User: The target is a DUF4129 domain-containing protein from a bioreactor metagenome, possibly just one domain of it: MAQKLLNEGKKDKFYEEVLKAVWSYLSDKLAIPAASLTKERVEAELTEKGVNADAIKQFTDILNTCEFARYAPNSGQQEMGNLYAEAIEAISNLEDIIKKS

The starting design is a 78-residue minibinder: SEEEEEVIEELIKARELLEEIIDEIEERIKEAEERGDEEELEELIEEYAEKTLQHMKVAFRLYRLKRRIREREEEENQ

The predicted pose of the binder on its target:
């Protein structure tokens, strides 16, 4: 019982930690303090740097998924794996696009 | 710098180890699901969450550090 409650708390924190990591990465990449970032500002800044709309949407989808995950806490391990893989892909793609521009 | 290159090497090693660990966890999750072992599955999912988060943070730091080095070199060539 106690271990099960602790495990549930760890799952909830997974999405919280992913959200923080992605915002921190974007804050560093764009040189904008995290407290000043919004999804709208991220979209505007990445568009200015020549990032296509699909890549930008990938980031906003990740952020939305993390923010809404607490309403579906038992969505399971597959969703966590999908989110993790999408976050890695999104960052890798962003690094490739900006390096080229 | 020499310190940056050492950090990159350690990050690459950590990323590779974490990828192997995550692959193993994924196989164990599949097996636990097939057996219906709910207790083992819960433990594996928690370990999966911890390792995937660690891997993501290592990958982000590696990308960031490589970017800083490349940008510094490009500025020197202009």
């Amino acid at each position: 019982m106690a271990q099960k409650l602790l495990n549930e708390g760890k799952k909830d924190k997974f999405y919280e930690e992913v959200l923080k990591a992605v915002w921190s990465y974007l804050s560093d990449k764009l040189a904008i303090p995290a407290a000043s970032l919004t999804k709208e500002r991220v979209e505007a800044e990445l568009t200015e740097k020549g990032v296509n709309a699909d890549a930008i949407k990938q980031f906003t989808d990740i952020l939305n998924t993390c923010e809404f995950a607490r309403y579906a806490p038992n969505s399971g391990q597959q969703e966590m794996g999908n989110l993790y893989a999408e976050a890695i892909e999104a960052i890798s793609n962003l690094e490739d696009i900006i390096k080229k521009s | 710098s020499e310190e940056e290159e050492e950090v990159i090497e350690e990050l690459i090693k950590a990323r590779e180890l974490l990828e192997e660990i995550i692959d193993e966890i994924e196989e164990r999750i599949k097996e636990a699901e097939e057996r219906g072992d709910e207790e083992e599955l819960e433990e594996l999912i928690e370990e999966y969450a911890e390792k995937t988060l660690q891997h993501m943070k290592v990958a982000f730091r590696l990308y960031r550090l490589k970017r800083r080095i490349r940008e510094r070199e490009e500025e020197e060539n202009q």

Where do they meet?

Advisor: The binder lays its second helix across a helical face of the target. There, the target's Phe14, Val18, Ala21, Val22, Met80, Tyr84, Ile88 and Ile91 form a largely nonpolar strip, bordered by charges such as Lys10, Glu17, Asp28 and Glu95. Every structure and binding effect described here is a computed prediction, not a measurement.

User: What does A59G+R64Q do to the binder?

Advisor: It ranks far worse than the parent sequence, which for now is the starting design. In the second helix, Ala59 grazes the target's Ile88 and Arg64 rests against its Asp28; the variant cannot be placed reliably. Glycine may weaken the helix, but the two substitutions are not separated.

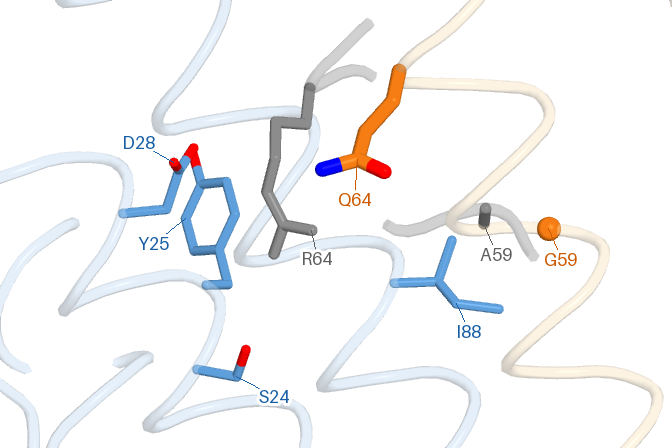
A59G+R64Q near the target's Asp28 and Ile88, with old side chains gray, new ones orange and target residues blue. Dashes in these pictures mark polar contacts in a single prediction; the description keeps to bonds found in a majority of the models.

User: And K57Q?

Advisor: This design ranks worse. Lys57, in the second helix, forms a salt bridge with the target's Glu17, whereas neutral glutamine finds no lasting partner. The binder's Phe60 also loses the target's Val22. The charge pair probably helps seat the helix.

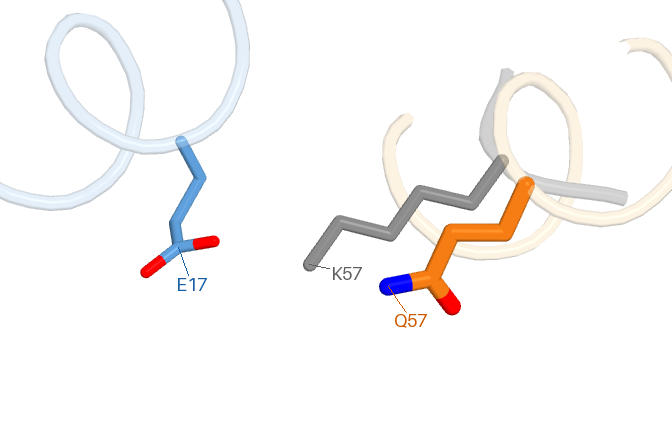
K57Q beside the target's Glu17.

User: How does R67F fare?

Advisor: It is inferior by the score. Arg67, late in the second helix, bridges the target's Asp28 and Glu95 despite the like charge of nearby Lys29. Phenylalanine only brushes Lys29 and Glu95, and the binder's Met56 loses the target's Tyr84. This acidic patch appears to prefer a positive charge.

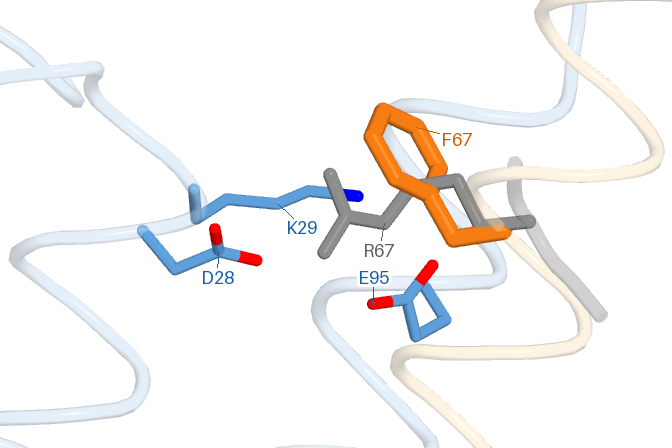
R67F among the target's Asp28, Lys29 and Glu95.

User: What about I22M+R67H?

Advisor: The pair ranks far worse, with no dependable bound structure. The binder's Ile22, in the first helix, only skims the target's Tyr84. Histidine is shorter than Arg67 and mostly neutral, so lost salt bridges are a plausible cause, though methionine may contribute.

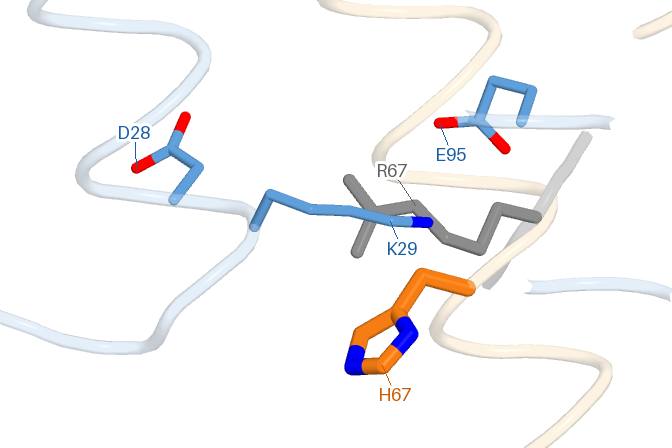
R67H with the target's Asp28, Lys29 and Glu95.

User: What happens with L53K?

Advisor: By the score it is far inferior. Leu53, midway along the second helix, lies against the target's Glu17. Lysine might seem a natural partner for that acid, yet the binding mode becomes uncertain. Perhaps a charge sits too near the nonpolar strip here.

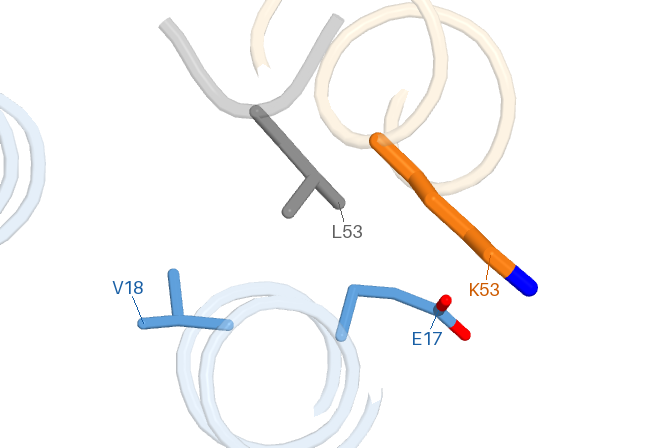
L53K near the target's Glu17 and Val18.

User: And A49E?

Advisor: It ranks far worse. The binder's Ala49 nestles against the target's Phe14 and Met80, and with glutamate no trustworthy complex emerges. Burying a carboxylate against those greasy side chains is probably costly.

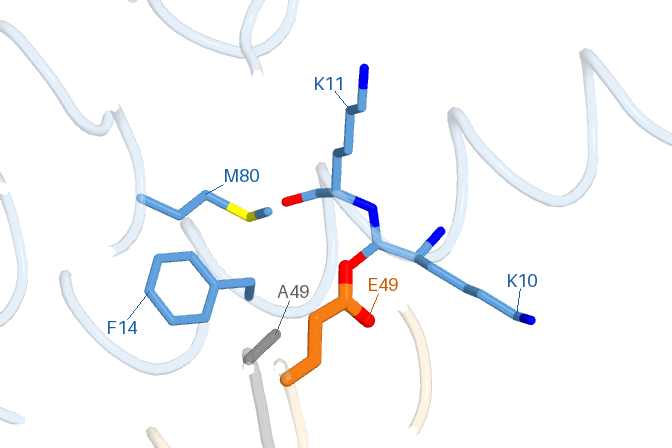
A49E amid the target's Lys10, Lys11, Phe14 and Met80.

User: Does E42A matter?

Advisor: Its rank is essentially unchanged, and the parent sequence stays. Early in the second helix, glutamate and alanine alike just graze the target's Asn7, so this edge position seems to contribute little.

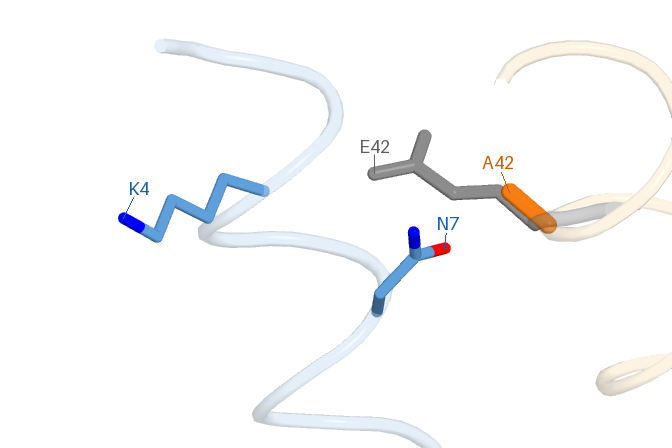
E42A near the target's Lys4 and Asn7.

User: How about L53M+H55W?

Advisor: This design is far inferior by the score, and its placement is unresolved. It replaces both Leu53, beside the target's Glu17, and His55, which touches and hydrogen-bonds to the target's Tyr84. Bulky tryptophan may disrupt that pairing, but neither substitution is isolated.

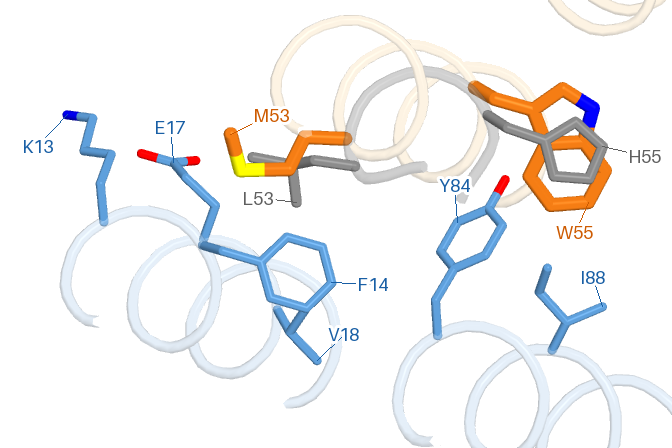
L53M+H55W with the target's Phe14, Glu17, Val18 and Tyr84.

User: What comes of E33N+E46Y+L53M+F60L?

Advisor: It ranks worse and lacks a reliable docked arrangement. The binder's Glu33, in the first helix, has no regular target partner, but Glu46 meets the target's Lys10, Leu53 its Glu17, and Phe60 its Ala21, Val22, Ala87 and Ile91. Leucine may underfill that last pocket, among other possible causes.

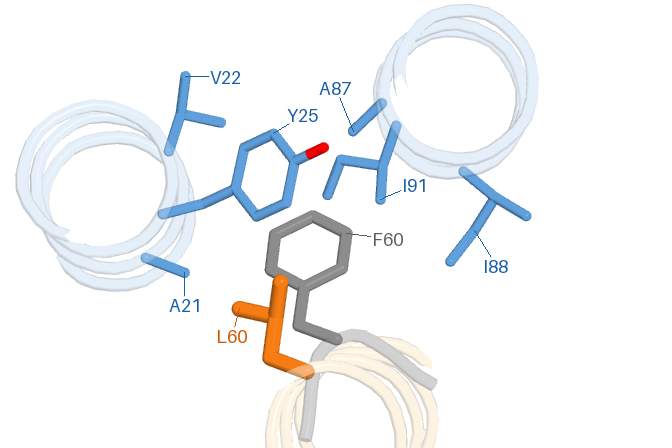
F60L facing the target's Ala21, Val22, Ala87 and Ile91.

User: And E33W+E46Y+L53H+K57N?

Advisor: That combination ranks far worse, leaving the binder's position in doubt. It removes the acid beside the target's Lys10 and changes both residues facing its Glu17. Losing the Lys57 salt bridge probably contributes, given K57Q.

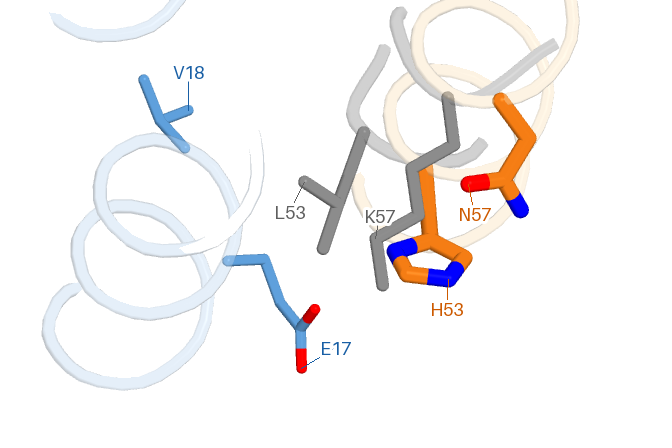
L53H+K57N near the target's Glu17 and Val18.

User: What does I29E do?

Advisor: It is inferior by the score. The binder's Ile29, in the first helix, scarcely reaches the target's Gln77, while glutamate presses against it and adds a hydrogen bond. The binder's Tyr48 gains the target's Met80, and Phe60 loses the target's Val22. These contacts do not clearly explain the decline.

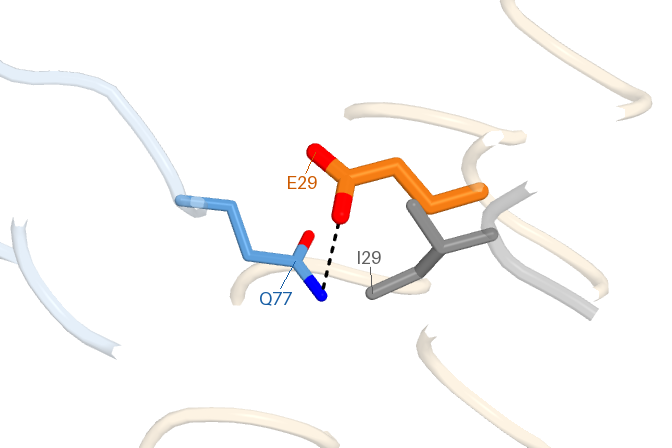
I29E beside the target's Gln77.

User: And A49M?

Advisor: It ranks better and becomes the parent sequence. Methionine keeps alanine's contacts with the target's Phe14 and Met80 and extends to Lys10 and Lys11. A flexible, uncharged chain can lie along the lysines' hydrocarbon stems, likely filling space without the burial cost of glutamate.

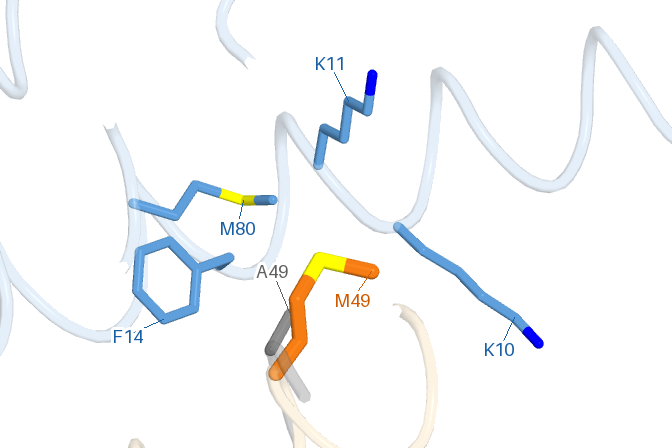
A49M amid the target's Lys10, Lys11, Phe14 and Met80.

User: What about M49L+L53F+R64Y+R70V?

Advisor: The design ranks far worse, and no convincing complex is predicted. It alters Met49 and Leu53, both touching the target's Phe14 in the parent sequence, and removes the salt bridges from Arg64 to the target's Asp28 and Arg70 to its Glu95. Either poorer packing or lost charge could be responsible.

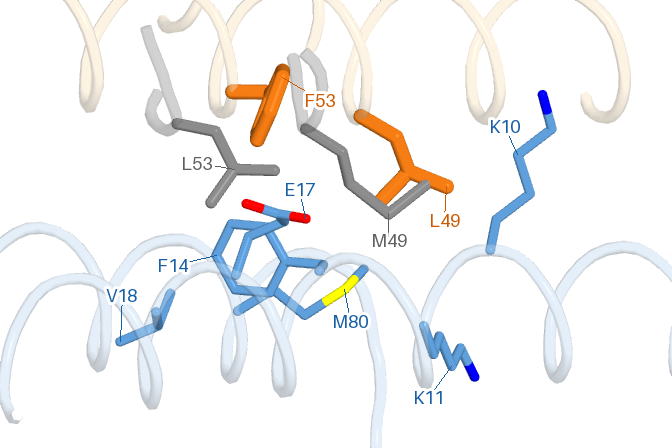
M49L+L53F around the target's Lys10, Phe14, Glu17 and Met80.

User: How does T52A+R64A compare?

Advisor: It is superior by the score, so both substitutions carry forward. Ala52 touches the target's Tyr84 as threonine does, while Ala64 gives up the salt bridge and only brushes the target's Tyr25 and Asp28. The binder's Ala59 and Phe60 now contact the target's Ile88, and Tyr48 hydrogen-bonds to its Gln77, although Tyr63 loses its Glu95. Small, helix-favoring side chains may let the helix settle closer; the credit belongs to the pair.

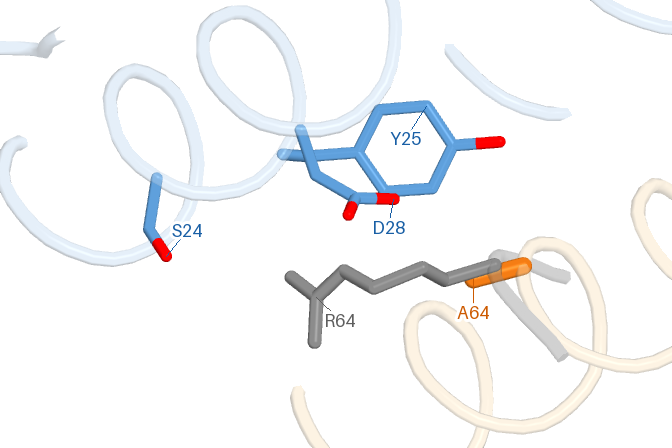
R64A near the target's Ser24, Tyr25 and Asp28.

User: And E42T+E46Y+H55F+R67D?

Advisor: It ranks far worse, with no credible placement. Beyond changing peripheral Glu42, it removes Glu46's salt bridge to the target's Lys10 and His55's hydrogen bond to its Tyr84. It also puts an acid where Arg67 pairs with the target's Asp28 and Glu95, which probably brings repulsion.

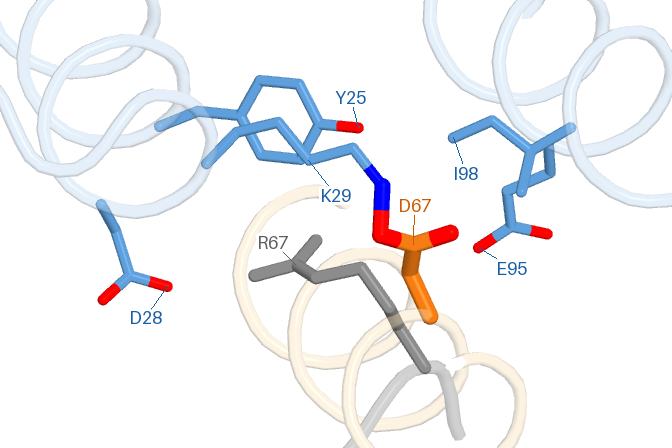
R67D among the target's Tyr25, Asp28, Lys29 and Glu95.

User: What happens with E42D+F60I+R67Q+R68E?

Advisor: By the score this one is far inferior. Asp42 gains a hydrogen bond to the target's Asn7, but Ile60 retains only the target's Ile91 from phenylalanine's pocket. Gln67 moves to the target's Lys99 and Glu68 has no stable partner, so both arginines' salt bridges vanish. Those losses likely outweigh the new bond.

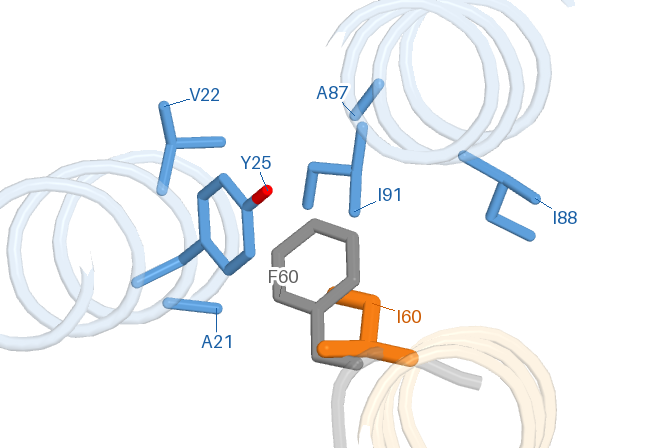
F60I facing the target's Ala21, Val22, Tyr25, Ile88 and Ile91.

User: What about F60V alone?

Advisor: It ranks far worse. The binder's Phe60 spans the target's Ala21, Val22, Tyr25, Ala87, Ile88 and Ile91; valine reaches only Tyr25. The binder's Tyr48 and Ala59 lose contacts too, though Tyr63 regains the target's Glu95. Valine seems too small to anchor the helix here.

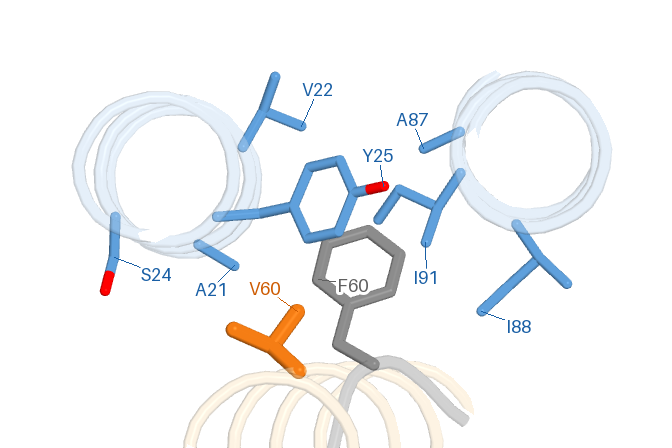
F60V with the target's Ala21, Val22, Tyr25, Ala87, Ile88 and Ile91.

User: And I22V+E46D+Y48W+Y63L?

Advisor: This design ranks better and is the new parent sequence. Trp48 gives up tyrosine's hydrogen bond but keeps the target's Gln77 and Gly81 and adds Phe14, Met80 and Tyr84. The binder's Val22 also settles against that Tyr84, and Asp46 preserves the salt bridge to the target's Lys10. Leu63 retains the target's Tyr25, Ile91 and Ser92 and adds Glu95, while His55 and Ala59 lose its Ile88. Tryptophan's broad ring is a plausible contributor, but is not tested alone.

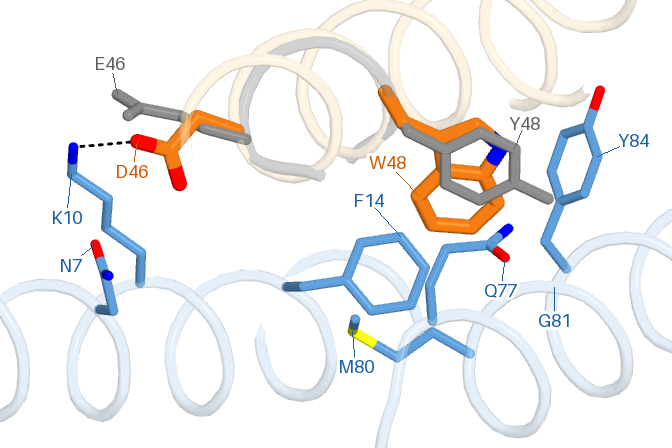
Y48W+E46D near the target's Lys10, Phe14, Gln77, Met80 and Tyr84.

User: How does E47Q+F60V do?

Advisor: It is inferior by the score. Neither glutamate nor glutamine at binder position 47 holds a target contact, while Val60 keeps only the target's Tyr25 and Ile91. The binder's Met56 gains the target's Tyr84, but Leu63 loses its Glu95 and Arg70 nears its like-charged Lys99. The underfilled pocket is the likelier cause, as with F60V alone.

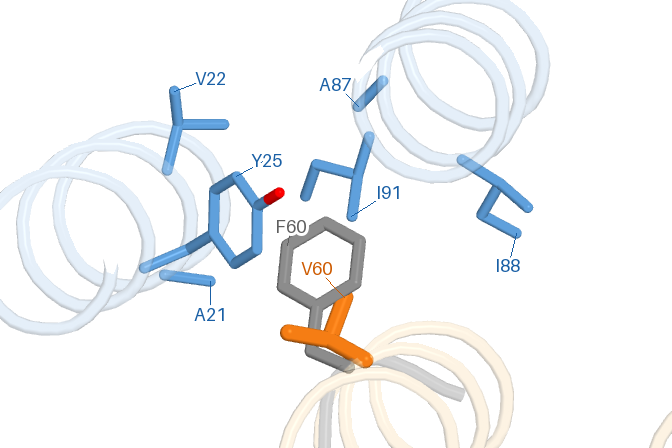
F60V facing the target's Ala21, Val22, Tyr25 and Ile91.

User: Which design is best overall?

Advisor: The one carrying I22V+E46D+Y48W+A49M+T52A+Y63L+R64A ranks far better than the start and has a confidently predicted interface.

Its sequence is: SEEEEEVIEELIKARELLEEIVDEIEERIKEAEERGDEEELEELIDEWMEKALQHMKVAFRLLALKRRIREREEEENQ

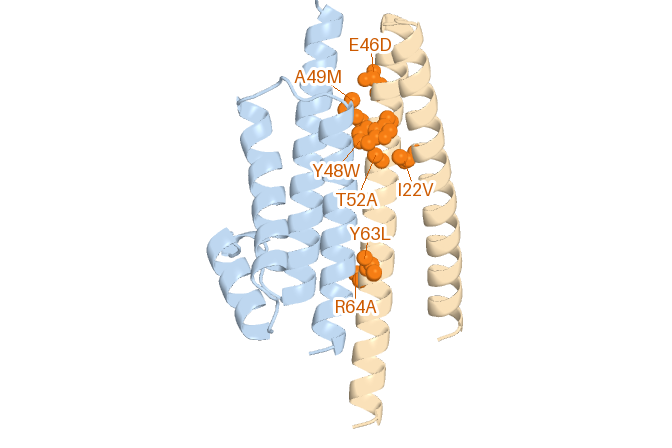
The final complex, with the target pale blue, the binder pale orange and side chains that differ from the start as orange spheres.

User: So what does this target want from a binder?

Advisor: The predictions favor a helix with nonpolar side chains along the target's central strip and complementary charges at its borders. Single substitutions give the clearest evidence: the binder does best with a large ring at 60, flexible methionine at 49, leucine rather than lysine at 53, lysine at 57 for the target's Glu17, and arginine at 67 for its Asp28 and Glu95.

Combined substitutions support tryptophan at binder position 48, alanine at 52 and 64, valine at 22 and leucine at 63. The best model also keeps an acid at 46 for the target's Lys10, His55 against its Tyr84, Met56 against its Val18 and Ile88, and Arg68 and Arg70 by the acidic patch.

The predictions disfavor shrinking Phe60, placing glutamate at 49 or lysine at 53, and removing the positive charge at 57 or 67. An extra hydrogen bond at the rim, as in I29E, does not guarantee a better rank.